The starting design is a nanobody modelled against profilin-1 (pfn-1), an actin-binding protein from Caenorhabditis elegans.

Target sequence: MSGWNAYIDTMTAAAPSIKRCAIVGAADGSVWARTEADNVFKASEEELKTFVALFNDVTQVPAKGADIEGVHYVVPRTEESLIFGKKENTGFFAVKTKSAVLIAVYEGPNEVAAQVRKAVESMQTYLNNAGY

Starting nanobody: EVQLVESGGGLVQAGGSLRLFCAASGFTFSDYSMAWLRQAPGKRREWVAMISYNIDFDYADSVKDRFTISRDNAKNTVSLQMNSLKPEDTAIYFCAAFDLFRSGDEYDYDHWGQGTQVTVSS

All structures and binding effects described here are computed predictions, not measurements. Residues are numbered sequentially along each chain, without an antibody scheme.

The binder's CDR2 loop lies along target Pro62 to Lys64 and reaches the strand residues His72, Val74 and Lys87. Framework Trp47 rests against target Lys87 and Glu88. In CDR3, Phe98 and Tyr107 both meet target Arg77 and Phe84. Each mutant is made from, and compared with, the baseline, meaning the best design so far.

## Mutant 1

Problem: What follows from glutamate in place of Ser52 in the binder's CDR2, with alanine in place of Asp108 in CDR3?

Solution: The modelled interface deteriorates sharply, and the baseline stands. Ser52 hydrogen-bonds to the backbone of target Pro62, and Asp108 to target Asn110, whereas the mutant cannot be placed reliably. Neither replacement is likely to preserve its bond, but their effects cannot be separated.

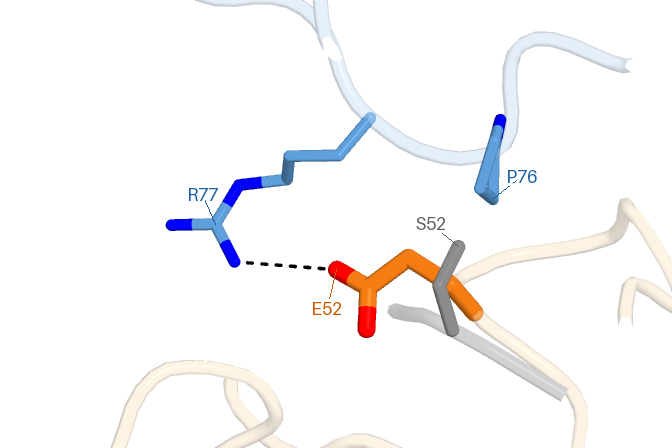
Glutamate (orange) in place of binder Ser52 (gray, superimposed), with target Pro76 and Arg77 in blue. The close-ups each come from a single predicted structure, whose polar contacts are dashed; some don't hold up in repeat predictions, and the text doesn't count them.

## Mutant 2

Problem: How does the binder fare with valine in place of Ser33 in CDR1 and tyrosine in place of Arg102 in CDR3?

Solution: Its modelled interface deteriorates, so neither edit stays. Valine touches target Pro76 as serine does, and tyrosine lies against target Arg77, which Arg102 only grazes. Elsewhere some contacts form, but binder Tyr53 leaves target Pro62 and binder Asp58 leaves target His72, losses that may outweigh the gains.

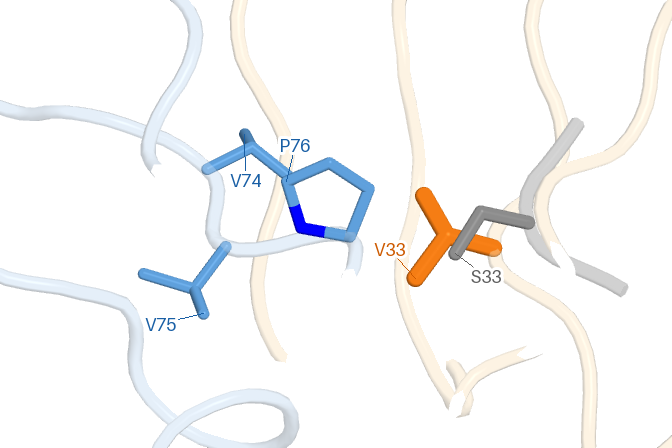
Valine in place of binder Ser33, with target Val74, Val75 and Pro76.

## Mutant 3

Problem: What does lysine in place of Met50 do in the binder's CDR2?

Solution: The modelled interface deteriorates greatly, and methionine remains. Met50 rests on target Val74, while the mutant finds no dependable binding position. Burying a charge against this nonpolar side chain is probably costly.

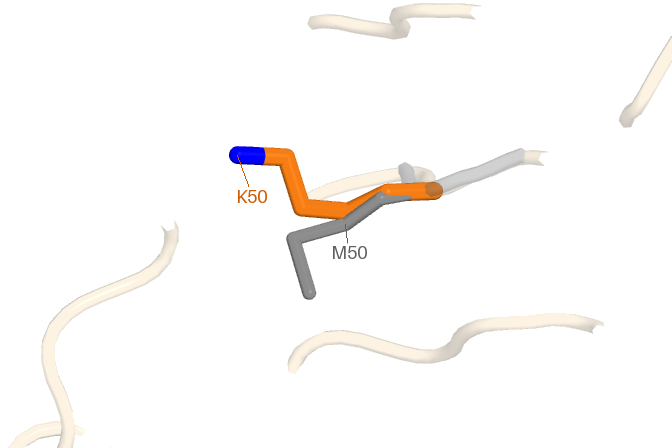
Lysine in place of binder Met50, with the two binders superimposed.

## Mutant 4

Problem: The binder takes leucine in place of Asp58 in CDR2 and glutamine in place of Glu106 in CDR3. What results?

Solution: A large deterioration of the modelled interface rules out the pair. Asp58 touches target His72 and forms a salt bridge with Lys87, while Glu106 merely brushes target Arg77. The mutant's placement is uncertain. Leucine's inability to form that bridge is a plausible cause, though the edits are not isolated.

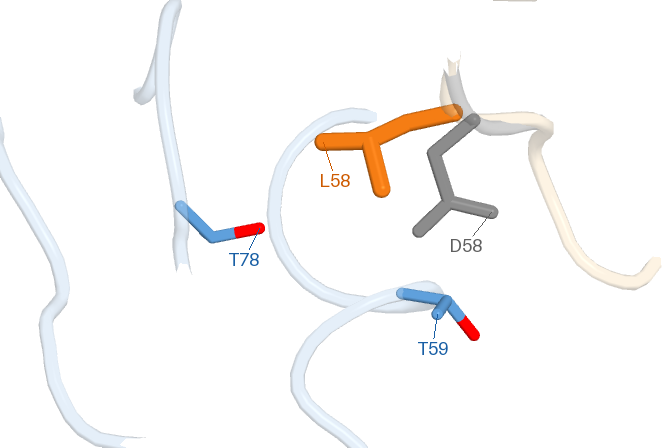
Leucine in place of binder Asp58, superimposed, with target Thr59 and Thr78.

## Mutant 5

Problem: What happens with aspartate in place of Arg102 and threonine in place of Glu106, both in the binder's CDR3?

Solution: The modelled interface improves, and this mutant becomes the baseline. Both old residues only graze target Arg77. Asp102 now makes a backbone hydrogen bond to it, while Thr106 has no lasting contact. Removing a positive charge near an arginine may help, but the credit belongs to the pair.

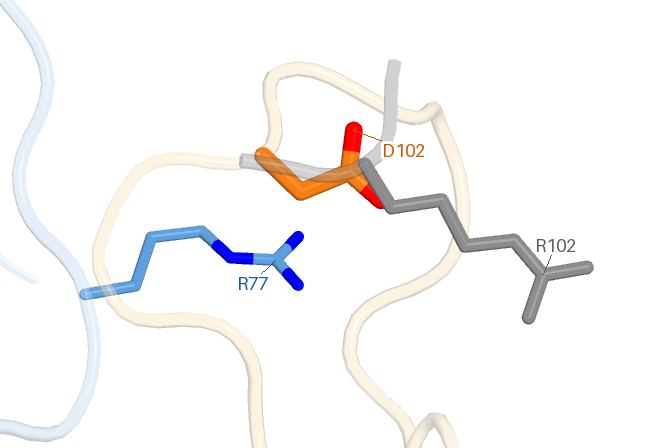
Aspartate in place of binder Arg102, with target Arg77.

## Mutant 6

Problem: How does valine in place of Asn54 affect the binder's CDR2?

Solution: The modelled interface deteriorates severely, and the edit is dropped. Asn54 touches target Ala63 in the starting design but has no steady partner in this baseline. With valine, no convincing complex emerges, a result the contacts do not explain.

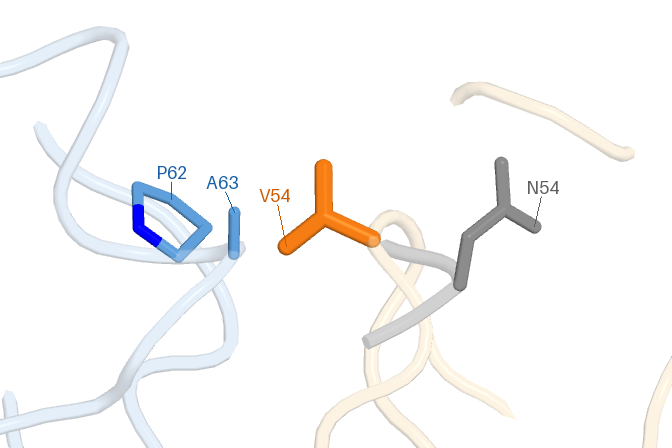
Valine in place of binder Asn54, superimposed, with target Pro62 and Ala63.

## Mutant 7

Problem: What about methionine in place of binder Asn54?

Solution: Again the modelled interface deteriorates greatly, leaving the baseline as it is. Unlike asparagine, methionine lies against target Pro62 and Ala63. Other contacts appear too, but binder Asp56 and Asp58 lose their packing against target His72, and binder Met50 leaves target Pro76. The long side chain may displace CDR2.

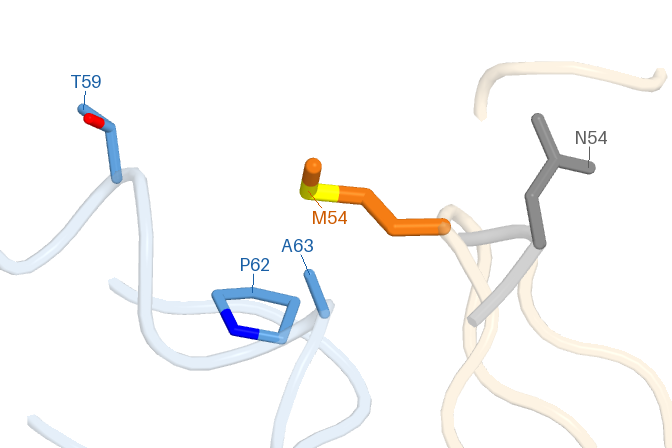
Methionine in place of binder Asn54, with target Thr59, Pro62 and Ala63.

## Mutant 8

Problem: What comes of alanine in place of binder Asn54?

Solution: The modelled interface improves, and alanine joins the baseline. It settles against target Pro62 and Ala63, and binder Tyr107 gains contact with target Ala113, although binder Asp56 loses its packing against target His72. This helical surface seems to accommodate a methyl group better than polar asparagine, branched valine or long methionine.

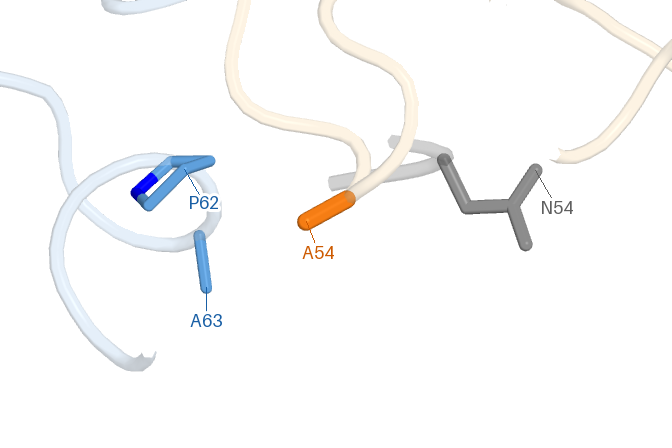
Alanine in place of binder Asn54, superimposed, with target Pro62 and Ala63.

## Mutant 9

Problem: What is the effect of isoleucine in place of Asp58 in the binder's CDR2?

Solution: The modelled interface deteriorates steeply, so aspartate stays. Asp58 engages target His72 and Lys87, whereas the mutant has no trustworthy placement. This single edit, echoing the leucine mutant, suggests that a hydrophobic side chain cannot stand in for the salt bridge to Lys87.

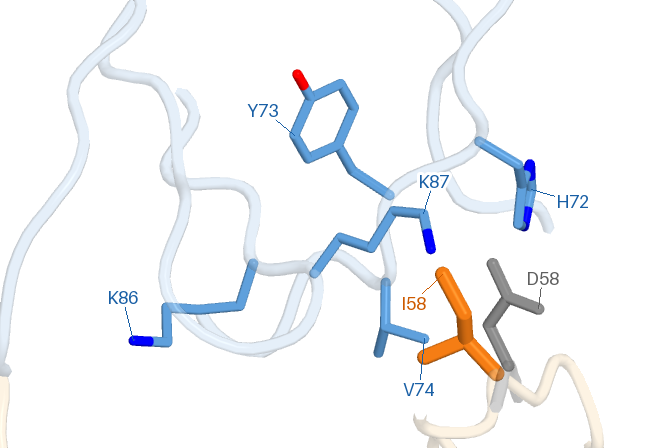
Isoleucine in place of binder Asp58, with target His72, Val74 and Lys87.

## Mutant 10

Problem: How does the binder respond to glycine in place of Ile55 in CDR2 and serine in place of Leu100 in CDR3?

Solution: Its modelled interface improves, and both edits are carried forward. Ile55 has no stable contact, while Gly55 brushes target Pro62. Leu100 only skims target Pro76 and Arg77, but Ser100 hydrogen-bonds to the Pro76 backbone. A small hydroxyl-bearing side chain may suit this target loop, though glycine's flexibility could also contribute.

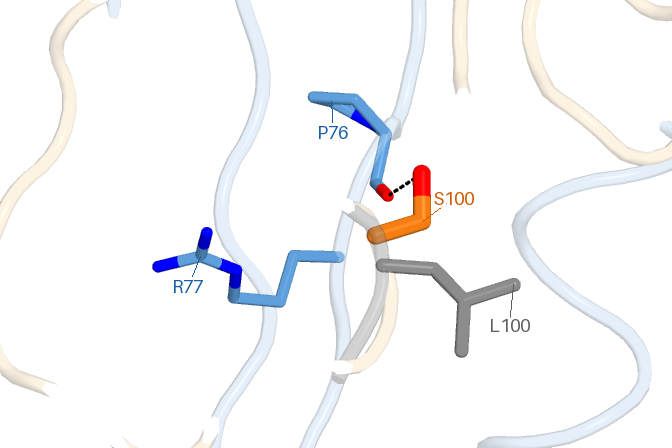
Serine in place of binder Leu100, with target Pro76 and Arg77.

## Mutant 11

Problem: What does glutamate in place of Asp102 do in the binder's CDR3?

Solution: The modelled interface is essentially unchanged, and the baseline keeps aspartate. Asp102 by now only grazes target Arg77, while Glu102 makes a backbone hydrogen bond to it. Further bonds link binder Arg44 to target Asn89 and binder Gly104 to target Arg117. The contacts do not reveal why these additions bring no net benefit.

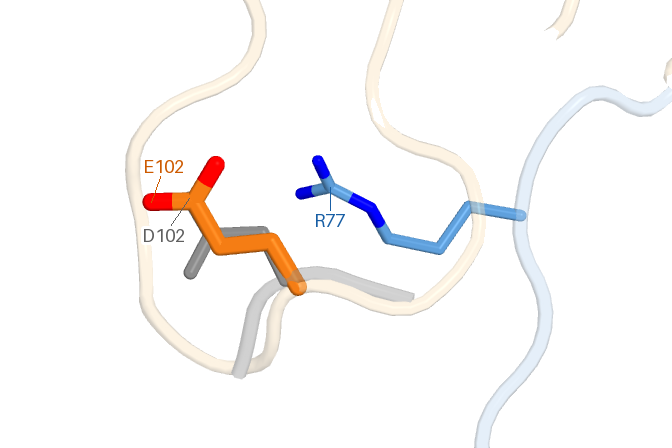
Glutamate in place of binder Asp102, with target Arg77.

## Mutant 12

Problem: The binder's CDR3 receives arginine in place of Phe98. What follows?

Solution: The modelled interface deteriorates drastically, and phenylalanine is retained. Its ring nestles against target Pro76, Arg77 and Phe84, while the mutant cannot be positioned with confidence. Arginine probably sacrifices aromatic packing and brings a like charge toward Arg77.

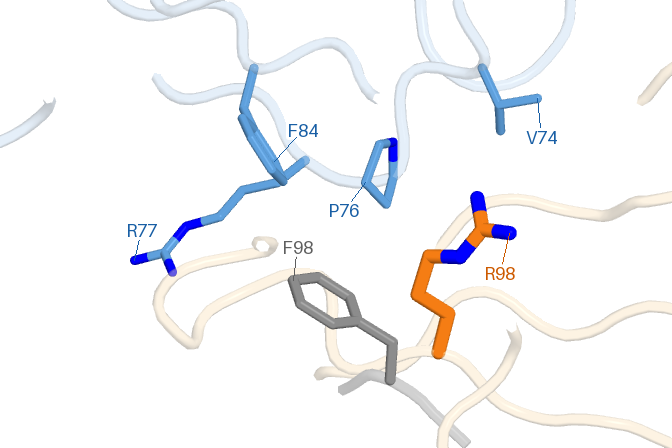
Arginine in place of binder Phe98, with target Val74, Pro76, Arg77 and Phe84.

## Mutant 13

Problem: How does valine in place of Met50 fare in the binder's CDR2?

Solution: The modelled interface deteriorates, so the edit is set aside. In this baseline methionine spans target Val74 and Pro76, but valine reaches only Val74. Despite new polar contacts elsewhere, binder Ser33, Trp47 and Ala60 also lose some packing. Valine appears suitably nonpolar, unlike lysine, but too short.

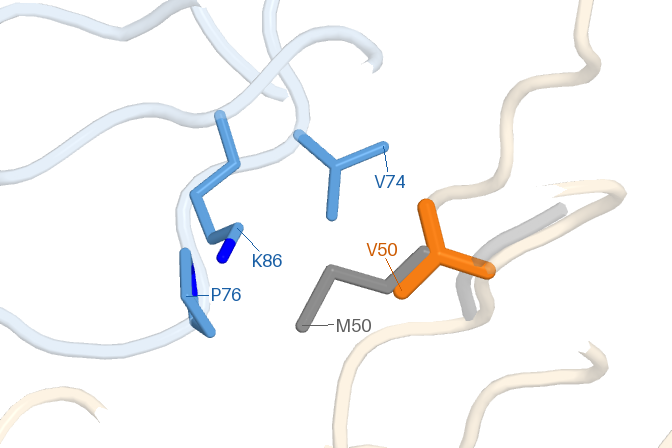
Valine in place of binder Met50, with target Val74, Pro76 and Lys86.

## Mutant 14

Problem: What results from glutamine in place of Asp102 and serine in place of Tyr109 in the binder's CDR3?

Solution: The modelled interface deteriorates heavily, and neither edit is kept. Asp102 and Tyr109 lightly touch target Arg77 and Asn110, respectively, and their replacements hold no steady contact. Among gains and losses elsewhere, binder Phe98 parts from target Arg77. Lost negative charge or weaker support for CDR3 might be responsible, but such faint contacts leave the cause unclear.

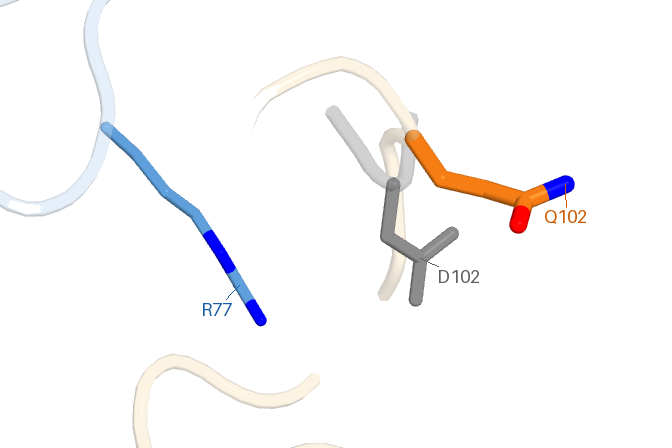
Glutamine in place of binder Asp102, with target Arg77.

## What the predictions favor

The best design is mutant 10: EVQLVESGGGLVQAGGSLRLFCAASGFTFSDYSMAWLRQAPGKRREWVAMISYAGDFDYADSVKDRFTISRDNAKNTVSLQMNSLKPEDTAIYFCAAFDSFDSGDTYDYDHWGQGTQVTVSS

It carries Ala54, Gly55, Ser100, Asp102 and Thr106. Its modelled interface improves greatly on the start and is predicted with confidence.

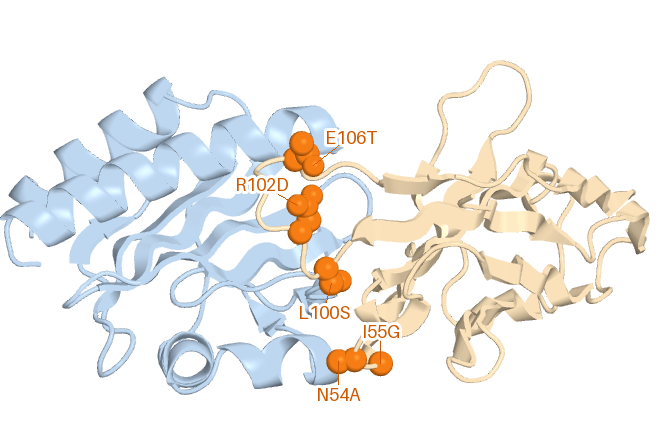
The whole final complex, with the target pale blue, the binder pale orange and side chains that differ from the start as orange spheres.

The predictions favor a nonpolar core: aromatic Phe98 against target Pro76, Arg77 and Phe84, and long, uncharged Met50 across target Val74 and Pro76. Binder Tyr107, never varied, extends this packing to target Phe93, Ala113 and Arg117. An acidic residue is favored at binder position 58, which joins binder Asp61 in pairing with target Lys87.

Around that core, the models prefer small binder residues, most clearly Ala54 beside target Pro62 and Ala63. Evidence from paired edits also supports Gly55, serines at 52 and 100 that bond to the target backbone, and an acid at 102 near target Arg77, where aspartate and glutamate serve about equally. The binder edits to avoid are positive charge at 50 or 98, shortening to valine at 50, branched or long side chains at 54, and hydrophobic replacements for Asp58.